The target was FliS, a flagellar export chaperone from Gammaproteobacteria. Its site was a largely helical surface with a hydrophobic middle and polar edges.

Target sequence: MLIAGAQDRIAEARGAMERQQVARQGELVGKAISIVDNLRVSLDHSKGGELAGNLGDLYDYMQRRLVEANATSDPAILAEVHGLLGTVREGWEAIPAEFRHSAT

Starting nanobody: QVQLVESGGGSVQAGGSLRLSCAASGNSGSIFSAGWFRQAPGKEREGVAALFALDGRTYYADSVKGRFTVSLDNAKNTVYLQMNSLKPEDTALYYCAATYLIRLPGPPYTGLETYWGQGTQVTVSA

The two are predicted to dock like this:
Amino acid sequence: MLIAGAQDRIAEARGAMERQQVARQGELVGKAISIVDNLRVSLDHSKGGELAGNLGDLYDYMQRRLVEANATSDPAILAEVHGLLGTVREGWEAIPAEFRHSAT
Amino acid sequence: QVQLVESGGGSVQAGGSLRLSCAASGNSGSIFSAGWFRQAPGKEREGVAALFALDGRTYYADSVKGRFTVSLDNAKNTVYLQMNSLKPEDTALYYCAATYLIRLPGPPYTGLETYWGQGTQVTVSA
Repeated sequence: MLIAGAQDRIAEARGAMERQQVARQGELVGKAISIVDNLRVSLDHSKGGELAGNLGDLYDYMQRRLVEANATSDPAILAEVHGLLGTVREGWEAIPAEFRHSAT
Repeated sequence: QVQLVESGGGSVQAGGSLRLSCAASGNSGSIFSAGWFRQAPGKEREGVAALFALDGRTYYADSVKGRFTVSLDNAKNTVYLQMNSLKPEDTALYYCAATYLIRLPGPPYTGLETYWGQGTQVTVSA
């Protein structure tokens, strides 16, 4: 559940940011960046082709935004990345969720 | 607008085989995941098979395991359902659904969209 873990770290970082806990904010954003990097390096470009490339670009964008969010203490950027991770998470869950209407 | 189109349905006797195809019309991006679903008269819609393009992972309903195979042709962006050893209880309207990773004109330049097909009838006679 790497995506959910990244989202949790971002939500915690937003809370730390609002309370002006700069050291804790940086630690939590750093953890989120590490999780996103794990998602990015786990992509199999030989199997995924253009899909893996496009998803890799999205993960790279998230990492750049997380760095900016921490540098500027901007919670709107954290919310942006949290939402993007949610979108990717839904891509993994959308088809399996339809199986919940499942067969007898 | 992207539209999924199923084909390959029809009538067959029990024990026979059919291959369903599902392809997008228009600019769809890259398939992230796809699934086949069916609905028989008087029954709720059920998931039949699903595939994730990134790692090739597949899922099957217990009722079709060993008889049905889902696959993807990346070059054609087409999803297939090979149905072997068909039974009368497989009679249903079969739908495909697919989630696509699409390009956007602005940041983040990537989005996800899910589309459904209209369905193709499969009828298996005893």

All structures and binding effects described here were computed, and none was measured. Residues are numbered sequentially along each chain, not by an antibody scheme.

At the start, CDR1 and CDR2 lay around target Leu51 and Trp92, CDR3 reached target Asn54, Leu58 and Tyr61, and the framework met target Glu98 and Phe99. Each design was made from and compared with the template, the best design up to that point.

Design 1, with Thr99→Tyr and Leu101→Gln in CDR3, was expected to be a weaker binder. Binder Thr99 had grazed target Gly91 and Ala94, while Leu101 had rested against target Leu51, Asn54 and Leu55. No reliable pose emerged, so crowding by tyrosine and loss of hydrophobic contact remained possibilities only.

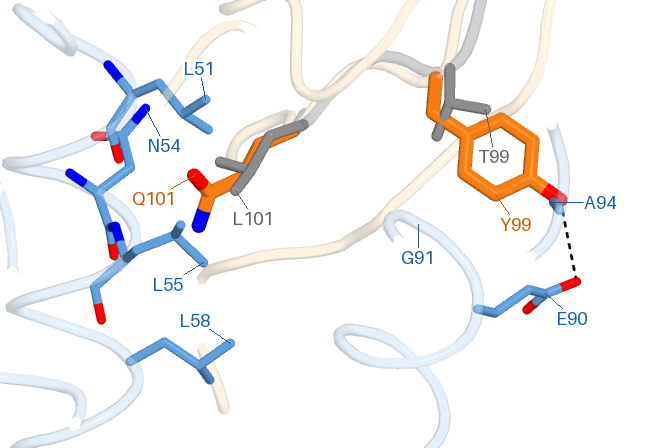
Thr99→Tyr and Leu101→Gln near target Leu51, Asn54 and Gly91, with old side chains gray, new ones orange and target residues blue. Throughout, dashed lines are the polar contacts of just the one model drawn; the text goes by what most predictions agree on, which may be fewer bonds.

In design 2, Phe52→Trp and Tyr59→Arg in CDR2 were predicted to leave binding about the same. Tryptophan kept the contacts with target Trp92 and Pro96 and added a hydrogen bond to the Trp92 backbone. Arginine reached target Phe99, where tyrosine had lacked a steady partner. Losses elsewhere, including binder Arg103's hydrogen bond to target Asn54, may have offset these gains, and the template was retained.

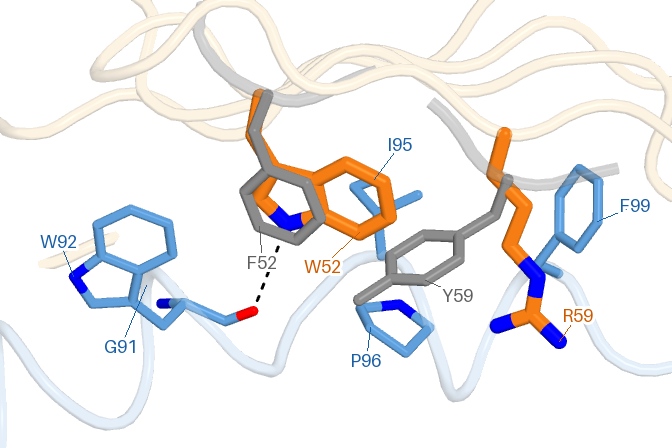
Phe52→Trp and Tyr59→Arg beside target Trp92, Pro96 and Phe99.

Phe32→Lys in CDR1 and Pro108→Glu in CDR3, combined in design 3, were predicted to weaken binding greatly. The phenylalanine had covered target Gly91 and Trp92, and the proline had nestled among target Leu58, Tyr61 and Leu84. The complex could not be placed confidently, but burying charges on these nonpolar patches would probably be costly.

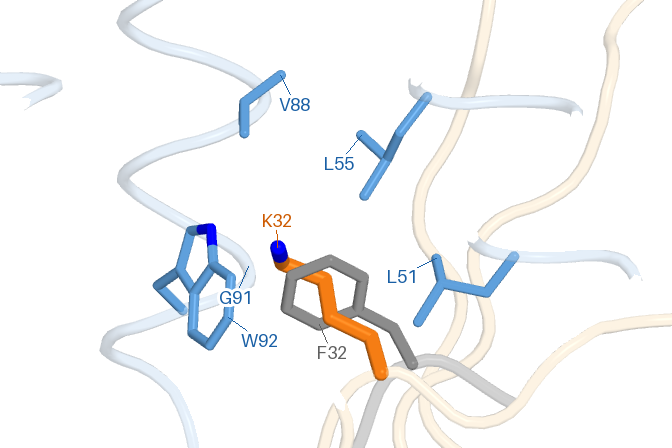
Phe32→Lys near target Val88, Gly91 and Trp92.

Design 4 paired Thr99→Tyr with Arg103→Tyr in CDR3 and was expected to be a weaker binder. Its pose was uncertain. The large ring at binder position 99 may have fitted poorly near target Gly91 and Ala94, or removing the arginine may have cost its hydrogen bond to target Asn54.

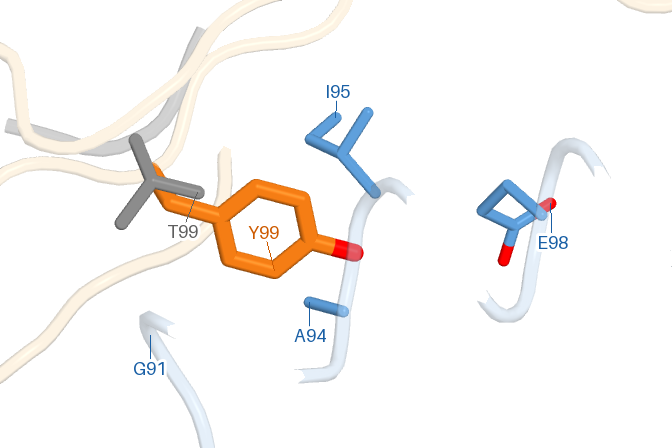
Thr99→Tyr beside target Gly91, Ala94 and Ile95.

For design 5, Phe32→Leu and the CDR3 mutation Pro107→Thr were predicted to weaken binding. Leucine offers less flat surface for target Gly91 and Trp92, and threonine lacks the rigid ring that had leaned on target Tyr61. Without a dependable structure, neither explanation could be confirmed.

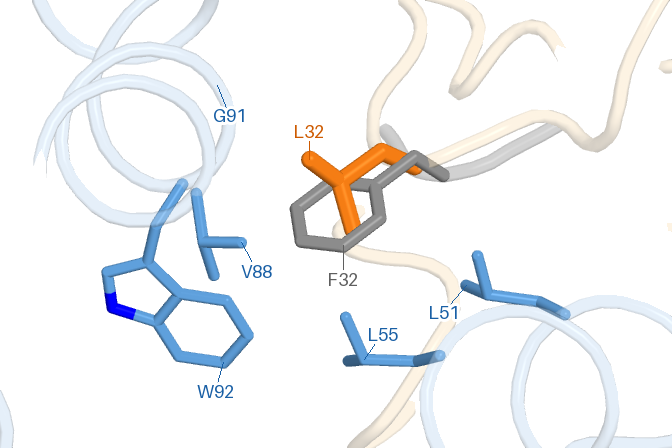
Phe32→Leu with target Leu55, Gly91 and Trp92.

Design 6, carrying Phe32→Val, Gly35→Tyr and Arg103→Leu, was expected to be a weaker binder. No trustworthy arrangement was found. Valine may have been too short to cover target Gly91 and Trp92, and tyrosine too bulky where the CDR1 glycine had skimmed target Ile95. A leucine side chain also cannot hydrogen-bond to target Asn54.

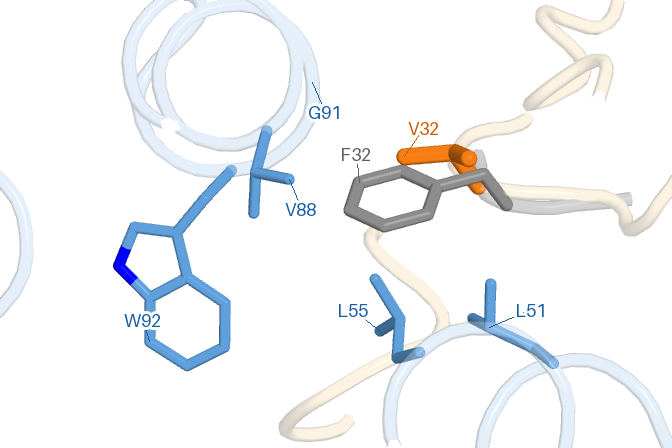
Phe32→Val near target Val88, Gly91 and Trp92.

With Phe32→Lys and Arg103→His, design 7 was expected to be a much weaker binder. Its geometry was unresolved, though histidine might have fallen short of target Asn54. Both designs with lysine at binder position 32 fared worse than those with leucine or valine, suggesting that charge near target Trp92 was especially unfavorable, although the accompanying mutations differed.

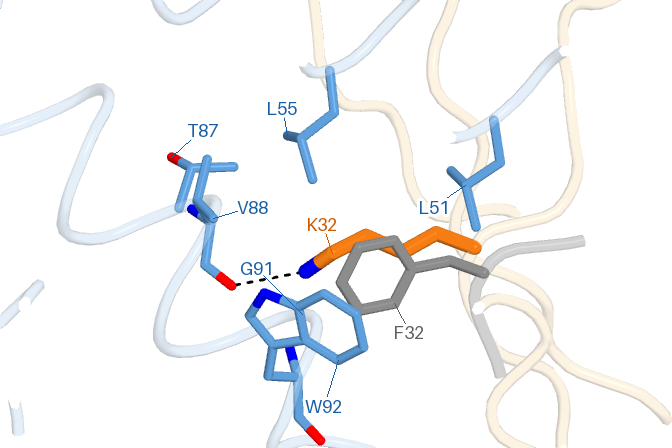
Phe32→Lys among target Leu51, Leu55, Gly91 and Trp92.

The CDR2 mutations of design 8, Ala53→Gly and Leu54→Phe, were predicted to weaken binding. Alanine had brushed target Lys47 and Leu51, while leucine had fitted among target Leu43, Leu51, Ala52 and Trp92. The new contacts could not be established; glycine may have loosened the loop, or the ring may have suited that space poorly.

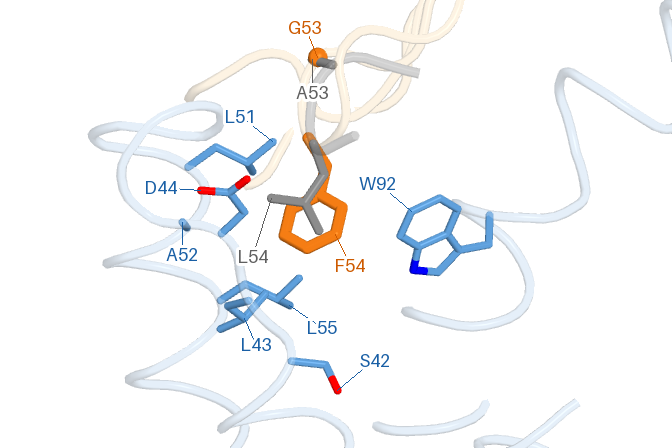
Ala53→Gly and Leu54→Phe near target Leu43, Leu51, Ala52 and Trp92.

Design 9 combined Ser33→Gly in CDR1 with Arg103→Tyr and was expected to be a weaker binder. Serine had lain at the fringe of target Gly91 and Ile95, and arginine had bonded to target Asn54. Added flexibility or loss of that bond was plausible, but the pose was too uncertain to tell.

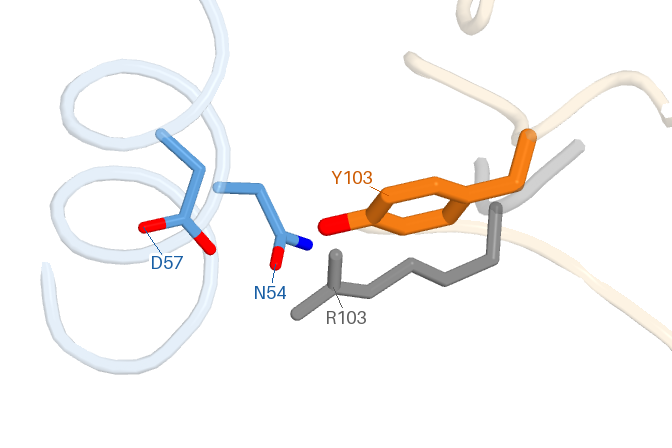
Arg103→Tyr beside target Asn54 and Asp57.

In design 10, Phe52→Asn and the CDR3 mutation Thr110→Phe were predicted to strengthen binding. Asparagine gave up target Pro96 but stayed against Trp92 and hydrogen-bonded to its backbone. The new ring at binder position 110 met target Asp57 as well as Leu58, perhaps burying more surface than threonine had. Binder Ser33 gained a bond to the target Ile95 backbone, while binder Leu54 lost several contacts. This design became the template.

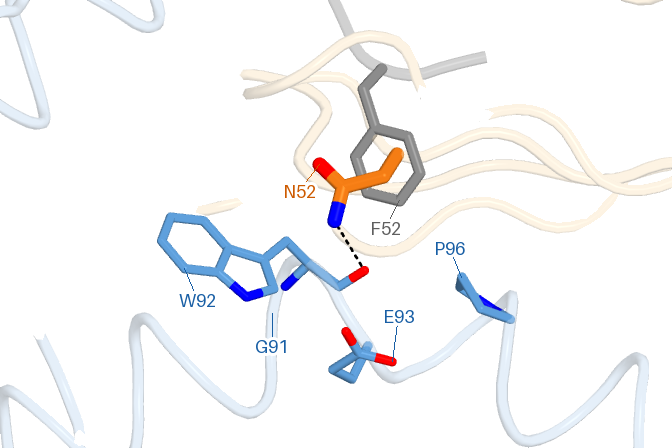
Phe52→Asn with target Trp92, Glu93 and Pro96.

Design 11 added Ser30→Leu in CDR1 and Tyr59→Leu and was expected to be a stronger binder. In the template, the serine had touched target Glu50 and Leu51 and bonded to Asn54; leucine instead lay against target Leu51 and Ala52, plausibly a better nonpolar match. Binder Leu59 kept the contacts tyrosine had by then formed with target Pro96 and Phe99, and added Arg100. Both mutations were carried forward.

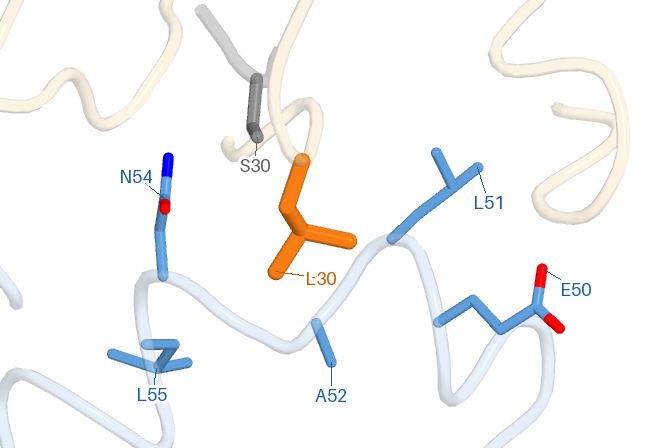
Ser30→Leu near target Glu50, Leu51, Ala52 and Asn54.

Asn52→Tyr, with Leu112→His and Thr114→Ile in CDR3, was predicted to weaken binding sharply in design 12. Tyrosine kept target Trp92 and reached Pro96, but lost the asparagine's bond, which had moved to target Glu93. Isoleucine met target Ala94, where threonine had grazed Ile95. Histidine retained leucine's neighbors, target Thr87, Glu90 and Gly91, but is more polar. That polarity, or the loss of binder Ser33's bond to target Ile95, may have contributed.

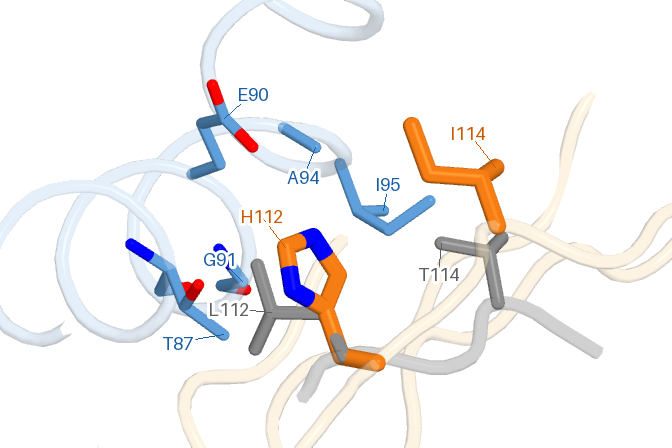
Leu112→His and Thr114→Ile along target Thr87, Glu90, Gly91 and Ala94.

Design 13, with Phe32→Tyr and Leu59→Ile, was expected to be a far weaker binder. Tyrosine held target Leu55, Gly91 and Trp92 but lost Val88, possibly because its hydroxyl was hard to accommodate. Isoleucine kept only target Phe99, losing Pro96 and Arg100. Hydrogen bonds to target Glu93 and Ile95 also disappeared, despite the conservative chemistry of both mutations.

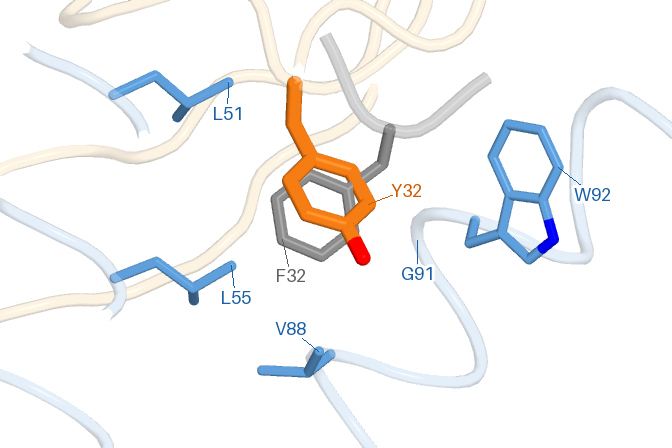
Phe32→Tyr among target Leu55, Val88, Gly91 and Trp92.

In design 14, Leu51→Val in CDR2, Leu101→Glu and Phe110→Tyr were predicted to strengthen binding. Valine lost the leucine's marginal contact with target Pro96. Glutamate left target Leu55 and Leu58, touched Leu51 and hydrogen-bonded to Asn54, as the leucine's backbone had done. Tyrosine kept target Leu58 and exchanged Asp57 and Tyr61 for Leu55, perhaps covering the vacated nonpolar surface. The pose shifted, and no single mutation could be credited. All three entered the template.

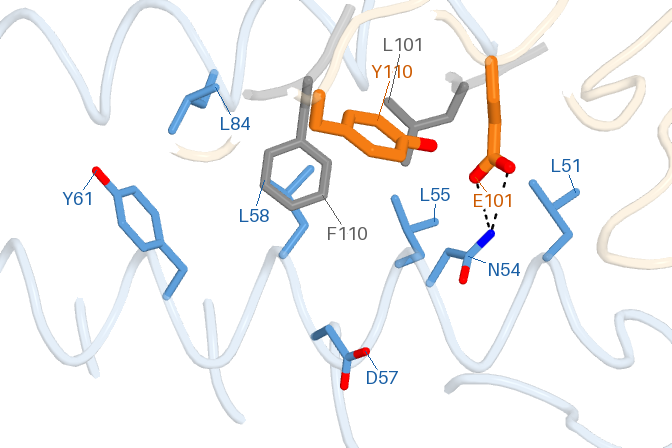
Leu101→Glu and Phe110→Tyr beside target Leu51, Asn54, Leu55 and Leu58.

Design 15 introduced Leu30→Ser and, in CDR2, Asp55→Ile, and was expected to be a much weaker binder. Serine stayed on target Leu51 and bonded to its backbone but lost Glu50. Isoleucine touched target Trp92, just as aspartate had. Reduced burial at binder position 30 may have mattered, as may the loss of a backbone hydrogen bond between binder Leu54 and target Gly48.

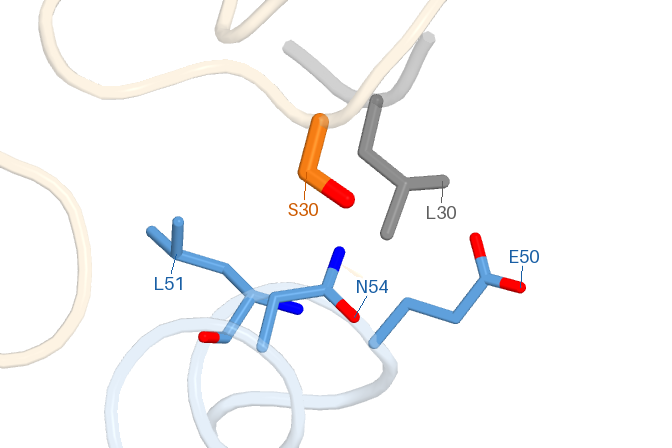
Leu30→Ser near target Glu50, Leu51 and Asn54.

Asn52→Phe and the CDR3 mutation Ala98→Gly, in design 16, were predicted to strengthen binding. The restored ring spanned target Trp92 and Pro96, whereas asparagine had by then touched only Trp92. Glycine, like alanine, scarcely reached target Ile95. The broader packing was a plausible cause, although an effect of glycine on loop shape could not be excluded. Both mutations were kept.

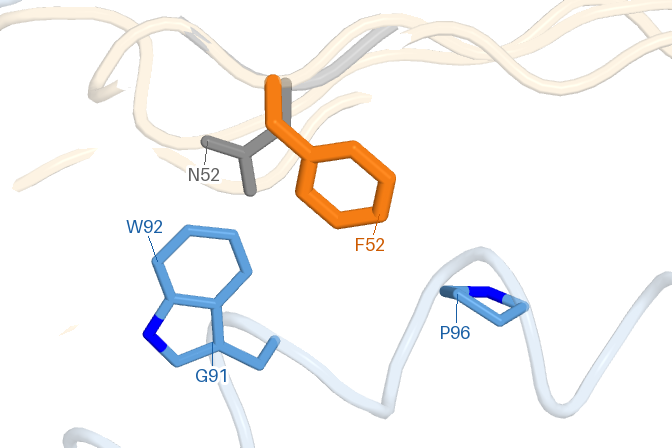
Asn52→Phe with target Gly91, Trp92 and Pro96.

Design 16 was the best overall and was expected to be a far stronger binder than the starting nanobody, with a confidently modelled interface. Its net mutations were Ser30→Leu, Leu51→Val, Tyr59→Leu, Ala98→Gly, Leu101→Glu and Thr110→Tyr.

Final sequence: QVQLVESGGGSVQAGGSLRLSCAASGNSGLIFSAGWFRQAPGKEREGVAAVFALDGRTLYADSVKGRFTVSLDNAKNTVYLQMNSLKPEDTALYYCAGTYEIRLPGPPYYGLETYWGQGTQVTVSA

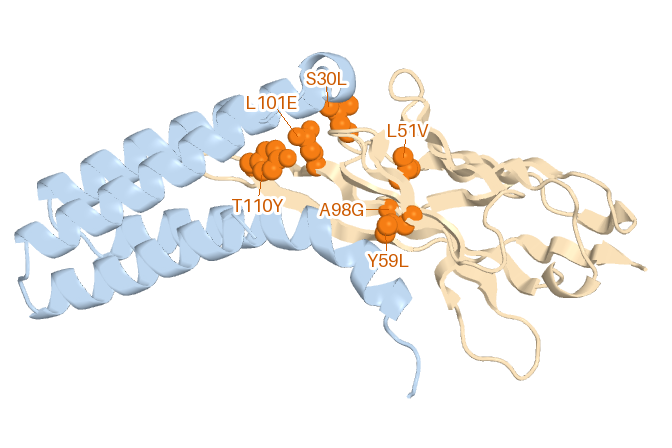
The final complex, with the target pale blue, the binder pale orange and side chains that differ from the start as orange spheres.

Overall, the predictions favored nonpolar coverage of target Leu51, Leu55 and Trp92, supplied by binder Leu30, Phe32 and Leu54, with binder Phe52 and Leu59 extending it to target Pro96. Position 52 also accepted asparagine, depending on context. In CDR3, they favored Pro108 and an aromatic residue at 110 over target Leu58, Leu112 on target Thr87, and a hydrogen-bonding partner for target Asn54, ultimately binder Glu101. In the framework, Phe37 lay on target Ile95, Glu98 and Phe99, and Arg45 formed a salt bridge with target Glu98.

The predictions disfavored every design that replaced binder Phe32, especially with lysine or tyrosine. They also disfavored designs with tyrosine at binder position 99, phenylalanine at 54, glutamate at 108, histidine at 112 or a return to serine at 30. Because mutations always came in combination, each of these preferences remained an inference.